# Side-chain substitutions in a minibinder against an alpha-L-arabinofuranosidase B-like protein

## The starting design

The starting design was a 70-residue helical minibinder set against a patch of strands and loops on an alpha-L-arabinofuranosidase B-like protein from Actinomycetes.

Target sequence: MGTSFQSFNFPDRFIRHANFQGELTPIASELDRHDATFAIVRGLADPDLISIQSRNFPIHYLRHQGFRIRLHEGPVGALGVPPPETDEMKLMRKDATFEMVPGLADPASASFRSFNFPDRFLRHRDFHLFLDPVNDELSRKDATFKVVDGFIPDDPIH

Starting binder sequence: MTSEKIKKFIELLKEFPPFNPEKDEDNFVAYIREHEEEIEGLTRAQVVASFFLAGFTYKKMERIMEKLFR

This is the structural model for those sequences.
Amino acid sequence: MGTSFQSFNFPDRFIRHANFQGELTPIASELDRHDATFAIVRGLADPDLISIQSRNFPIHYLRHQGFRIRLHEGPVGALGVPPPETDEMKLMRKDATFEMVPGLADPASASFRSFNFPDRFLRHRDFHLFLDPVNDELSRKDATFKVVDGFIPDDPIH
Amino acid sequence: MTSEKIKKFIELLKEFPPFNPEKDEDNFVAYIREHEEEIEGLTRAQVVASFFLAGFTYKKMERIMEKLFR
Repeated sequence: MGTSFQSFNFPDRFIRHANFQGELTPIASELDRHDATFAIVRGLADPDLISIQSRNFPIHYLRHQGFRIRLHEGPVGALGVPPPETDEMKLMRKDATFEMVPGLADPASASFRSFNFPDRFLRHRDFHLFLDPVNDELSRKDATFKVVDGFIPDDPIH
Repeated sequence: MTSEKIKKFIELLKEFPPFNPEKDEDNFVAYIREHEEEIEGLTRAQVVASFFLAGFTYKKMERIMEKLFR
């Protein structure tokens, strides 16, 4: 299921990847529409939680790295062959796993708590995406996203 | 208006008592279908998100969604 994430406090902007970085931008071009379309999938480190997979880079997932949100290759290689389970890949799995919780500024929206840094949430800051502690009203809004149908429709199932 | 439907749906999902997936899954699906008007107009993405916001695991949400939209 193609999914996009609209900012609560900047409703003309959506999460997308750009140059393998997490960004919050308006969506104008066809490329932007693809870059802003993800799939919510089973969490790479915890099957009860979620990971966020790029639709146009389908072996890549949103992850934090140095508390910056990036798009990074996951445990499934380009040909469906798992890469070696190195310490780096084990960390990548954890960094790419989030708990979707009620939006910190709007309980009908969502926030994304980090699996391995549970005091931190995915948020925008200066229209870049980070993983930060959330402790004031602005950061609560910045960490709140509406989950909407993706800009790129799924292929017809029937 | 959609925000209010989402809030109501989340509360509906929380009101169902904890269930044993092997025994109660079909009862839960029937419970959701009995309240179909509560999800009318929500997109599939909004329904999926509502399960997580109500505290469902991915695995439990996935099985229920497969039965609801079979």

All structures and effects on binding described here were computed, not measured.

Helix 3 of the binder lay across a largely nonpolar surface, with A45 against target V148 and D149, A49 against V147, F52 against I50 and M100, and L53 among M100, V101, P102 and A110. On helix 4, Y58 rested on target I40, V41 and R42, and E62 formed a salt bridge with R42. At the margins, binder I6 and K7 met target A108, and binder T43 hydrogen-bonded to D149.

Each trial was made on, and compared with, the best design up to that point, called the parent sequence.

## Helices 3 and 4 at the target's strands

In the first trial, Y58F ranked about level with the parent sequence and was not kept. Phenylalanine preserved the contacts with target I40, V41 and R42 and the backbone-to-backbone hydrogen bond with D48. It also leaned on D48, while binder A45 reached target V147. The tyrosine hydroxyl therefore appeared dispensable.

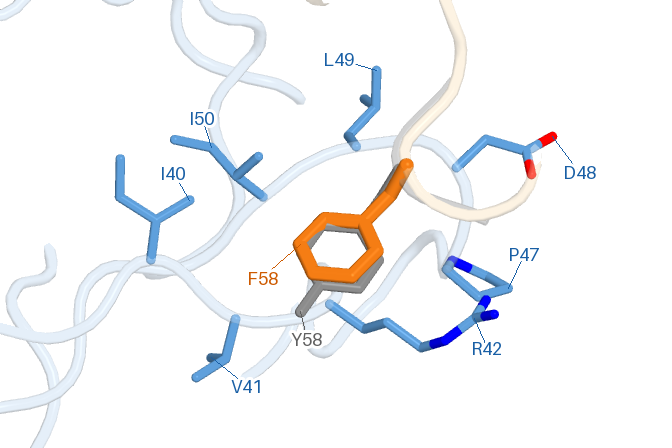
Y58F near target I40, V41, R42 and D48, with the old side chain in gray, the new one in orange and target residues in blue. Dashes in these pictures mark polar contacts in a single prediction; the description keeps to bonds found in a majority of the models.

K59R, on helix 4, ranked higher and became the parent sequence. Lysine and arginine both only grazed target R42 and P47, so the contacts did not explain the gain.

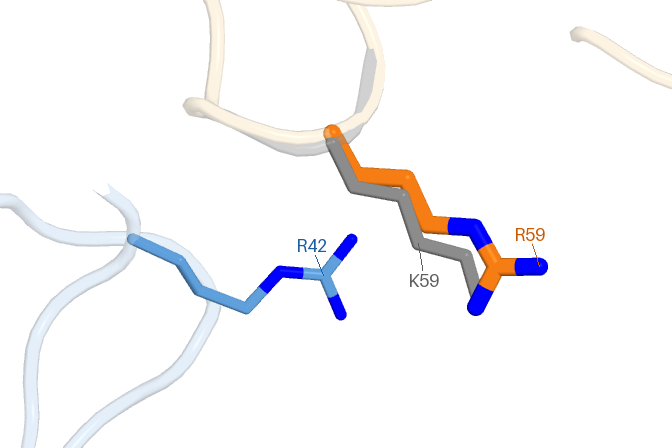
K59R beside target R42.

L53Q was expected to be a much weaker binder and was discarded. Leucine had nestled among target M100, V101, P102 and A110, whereas the glutamine variant could not be placed reliably on the target. A polar amide probably found too few hydrogen-bonding partners in this hydrophobic site.

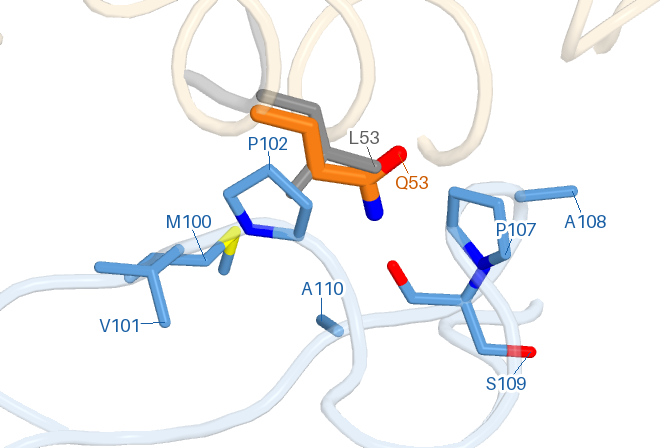
L53Q among target M100, V101, P102 and A110.

With E62G, the design ranked lower, and glutamate was retained. Glycine gave up the salt bridge to target R42, and a new contact between binder F52 and target I40 did not compensate. The lost charge pair was a likely cause, although glycine may also have loosened helix 4.

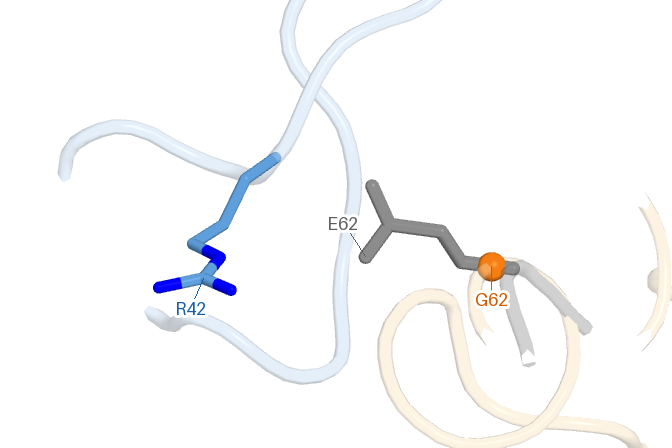
E62G opposite target R42.

Y58H also ranked below the parent sequence. Tyrosine had lain against target V41, R42 and D48, but the position of the histidine variant was uncertain. Since phenylalanine was tolerated, the smaller, more polar imidazole ring was presumably a poorer match for this surface.

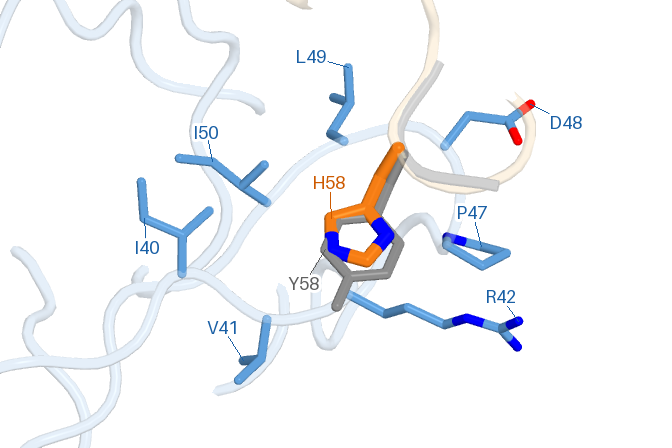
Y58H near target V41, R42 and D48.

The substitution L53Y ranked far lower and was dropped. No dependable binding arrangement replaced the one in which leucine met target M100, V101, P102 and A110. Together with L53Q, this suggested a site selective for both size and polarity, with little room for a rigid ring bearing a hydroxyl.

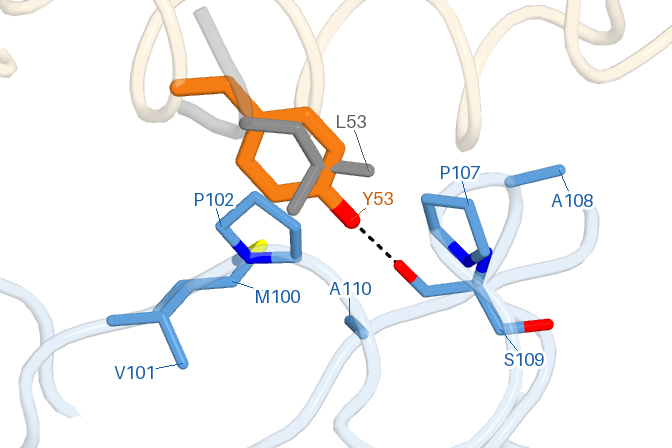
L53Y beside target M100, V101, P102 and A110.

A much weaker binder was expected from A45K, which was set aside. Alanine had sat close against target V147, V148 and D149, with a backbone hydrogen bond to D149, and the lysine variant had no well-defined placement. Despite the nearby aspartate, a long charged chain probably fitted poorly against the two valines.

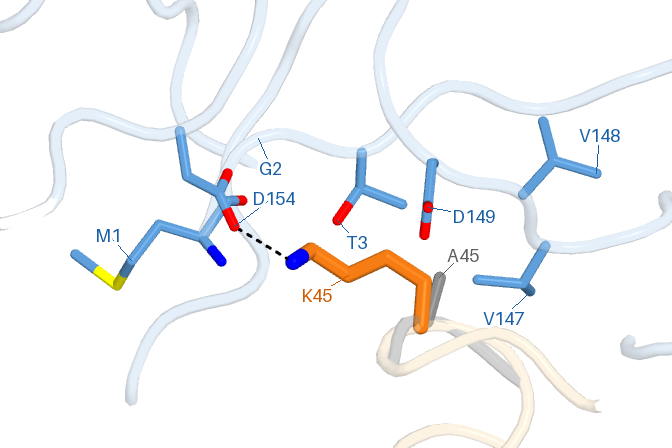
A45K near target V147, V148 and D149.

Y58D ranked far below the parent sequence. The tyrosine ring had covered target V41, R42 and D48, and without it the complex was not modelled with confidence. Aspartate offers little nonpolar surface, and its charge may have been repelled by D48.

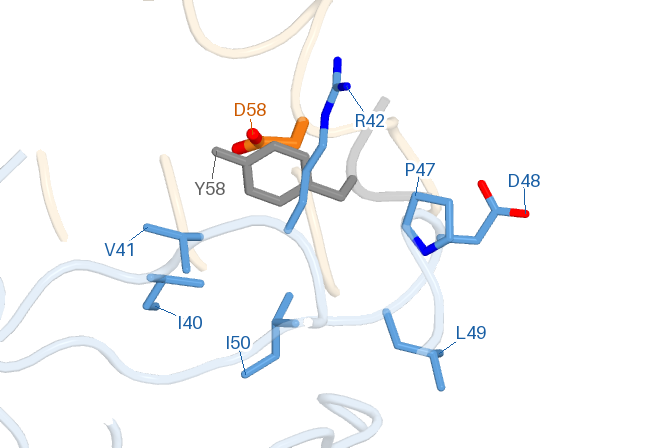
Y58D near target V41, R42 and D48.

Combining T43L, A45E, L53I and Y58L gave a design that ranked far lower and was not adopted. Its position on the target was unresolved. The substitutions removed the hydroxyl of T43, which had hydrogen-bonded to target D149, and put a negative charge near that same aspartate. They also altered the branching at position 53 and removed the ring at 58. Any of these could have contributed.

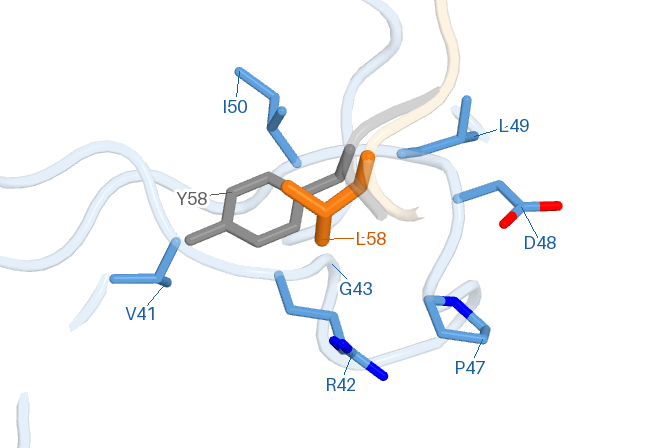
Y58L near target V41, R42 and D48, with the variant superimposed on the earlier design's pose.

## The rim and the body of helix 3

K7R, on helix 1, left the ranking essentially unchanged, and lysine stayed. Where lysine had rested on target A108, arginine only brushed A108 and D106. Exchanging one long, positive side chain for another seemed to matter little at this edge.

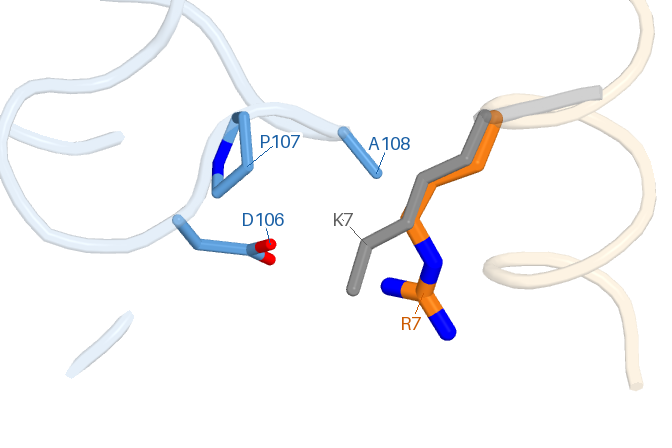
K7R beside target D106, P107 and A108.

The variant carrying R44A, A49I, L53Q and E62A was expected to be a far weaker binder and was rejected. It could not be positioned reliably. Previously, R44 had lightly touched target M1 and D149, A49 had met V147, L53 had occupied the site around M100, and E62 had paired with R42. L53Q had caused a large drop by itself, so this trial said little about the other substitutions.

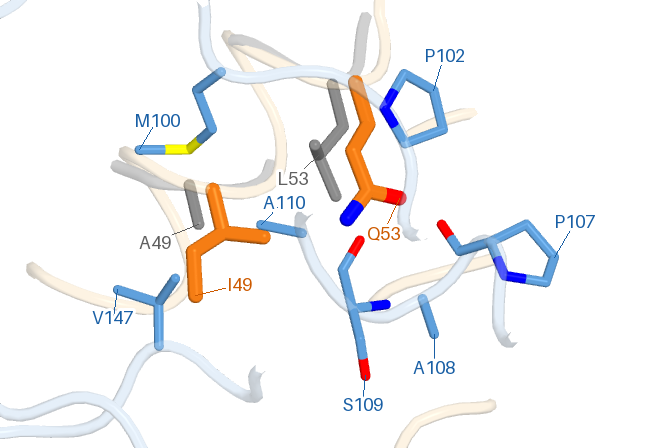
L53Q and A49I near target M100, P102, A110 and V147, with the variant superimposed on the earlier design's pose.

F51I ranked higher and was carried forward. Neither side chain at this helix 3 position made a persistent contact with the target. An effect on the binder's own packing was possible, but the interface offered no explanation.

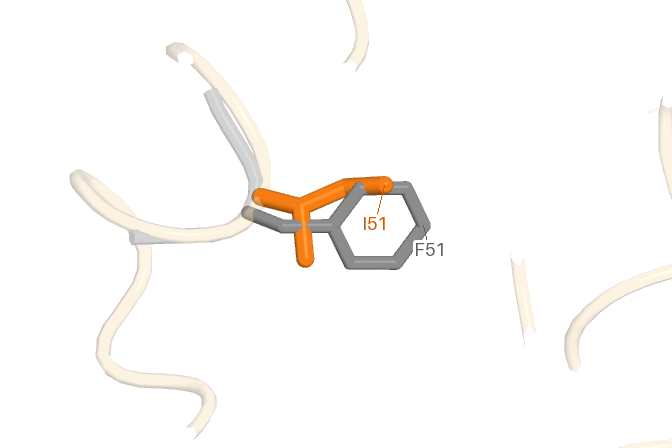
F51I, with no target residue near enough to be drawn.

A45V was expected to be a stronger binder, and it became the new parent sequence. Valine kept alanine's contacts with target V147, V148 and D149 and extended them to M1. The backbone hydrogen bond to D149 was no longer seen, nor was the contact of binder L53 with target P102. A small increase in nonpolar bulk apparently filled space that the long, charged lysine could not use.

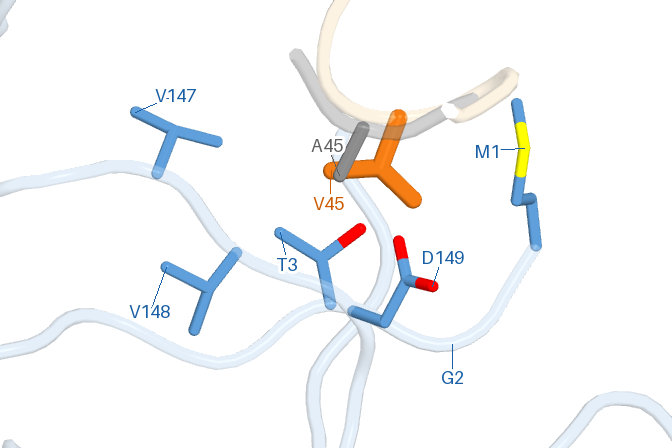
A45V among target M1, V147, V148 and D149.

## Outlying positions and the central contacts

The charge reversal E40K ranked about the same as the parent sequence and was not retained. This binder loop position had no lasting target contact with either residue, consistent with its indifference to the change.

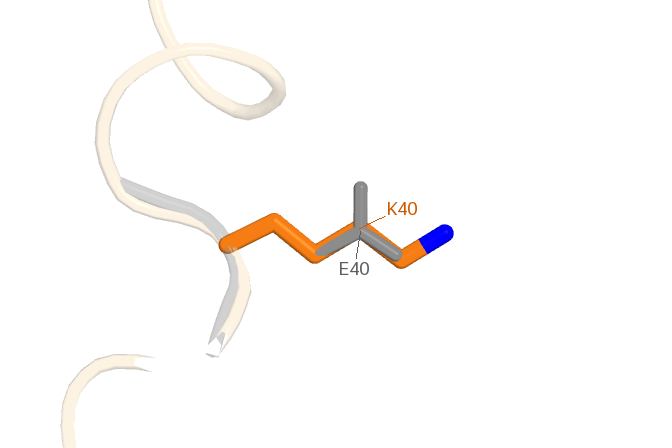
E40K, with no target residue near enough to be drawn.

Introduced together, K7L, N20D, F28L and F52L ranked higher, and all four entered the parent sequence. L7 lay against target P107 as well as A108, a nonpolar pair suited to leucine. L52 kept the contact with target M100 but lost that with I50, and positions 20 and 28 stayed clear of the target. Elsewhere, binder V45 reached target T3, L53 regained P102 and Y58 regained I40. Broader packing may have accounted for the gain, but no single substitution could be credited.

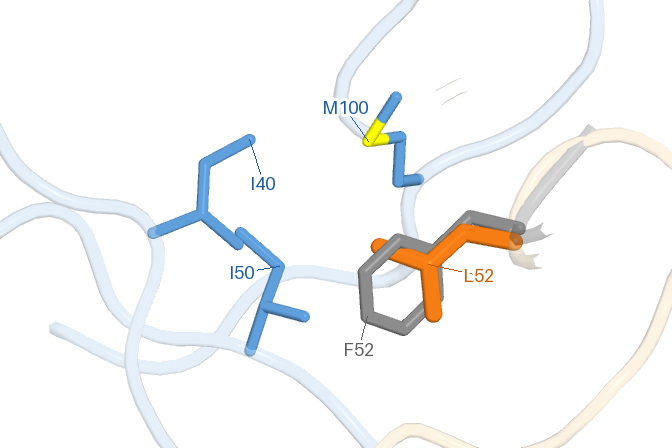
F52L near target I40, I50 and M100.

A design with V45A, L52D, Y58W and R59M ranked far lower and was discarded. It had no credible placement on the target. The substitutions trimmed the side chain spanning target M1, T3 and V147 to D149, put a charge against M100, and enlarged the ring beside I40 and I50. They also removed a salt bridge that binder R59 was by then making with target D48. Their individual effects could not be separated.

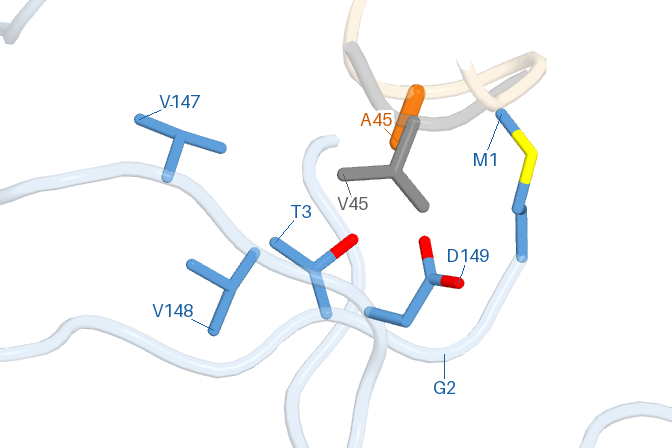
V45A near target M1, T3, V147, V148 and D149, with the variant superimposed on the earlier design's pose.

Y58D, tried on the updated parent sequence, was again expected to be a much weaker binder. Tyrosine had contacted target I40, V41, R42, D48 and I50, with a backbone hydrogen bond to D48, whereas aspartate made only a hydrogen bond to the R42 backbone. Binder R59 and E62 both lost their hold on target R42, and V45 lost T3. The ring thus appeared to support neighbouring contacts as well as its own.

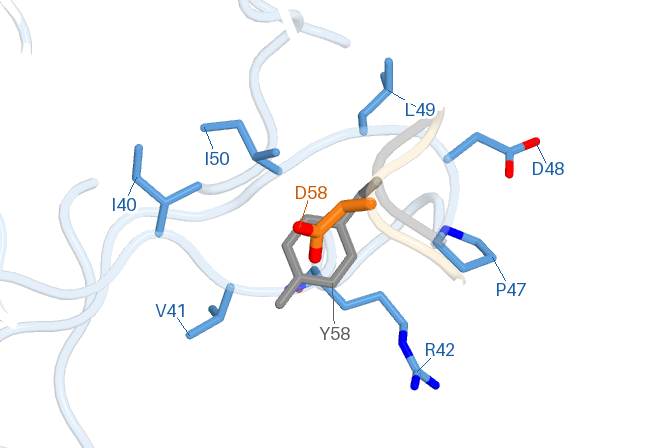
Y58D near target I40, V41, R42, D48 and I50.

F69Y made no appreciable difference to the ranking, and phenylalanine was kept. Neither ring, near the end of helix 4, engaged the target consistently, so the added hydroxyl had no evident partner there.

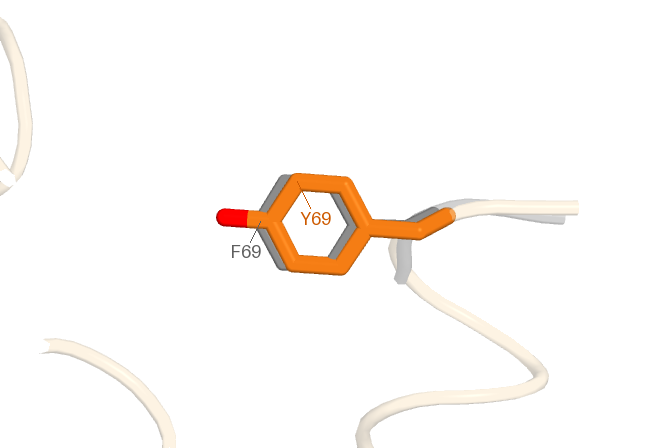
F69Y, with no target residue near enough to be drawn.

## The resulting interface

The best design carried K7L, N20D, F28L, A45V, F51I, F52L and K59R. It ranked far higher than the starting design, and its interface was predicted with confidence.

Final binder sequence: MTSEKILKFIELLKEFPPFDPEKDEDNLVAYIREHEEEIEGLTRVQVVASILLAGFTYRKMERIMEKLFR

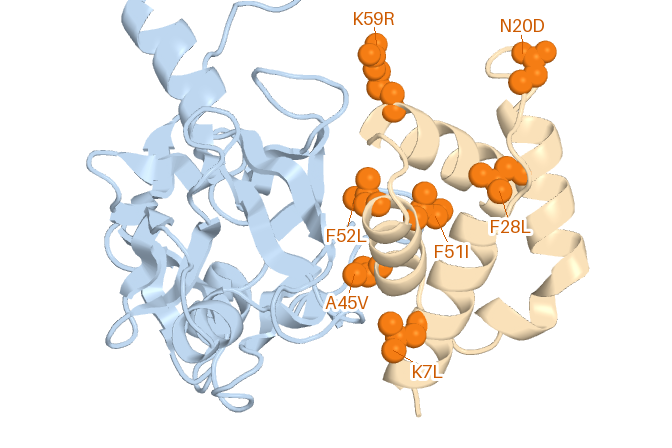
The whole final complex, with the target in pale blue, the binder in pale orange and side chains that differ from the start as orange spheres.

The predictions favored an interface built on three hydrophobic binder positions. These were a compact valine at 45 against target M1, T3 and V147 to D149, leucine at 53 among M100, V101, P102 and A110, and tyrosine at 58 over I40 to R42, D48 and I50. Phenylalanine served about equally well at 58 when tested.

Around these, the predictions favored glutamate at 62 opposite target R42, and arginine at 59, which paired with D48 in the final model. Leucines at 7 and 52 were supported only as part of a combination, and isoleucine at 51 helped without a lasting target contact. The changes to avoid, on these predictions, were lysine at 45, a polar or bulky aromatic side chain at 53, histidine or especially aspartate at 58, and glycine at 62.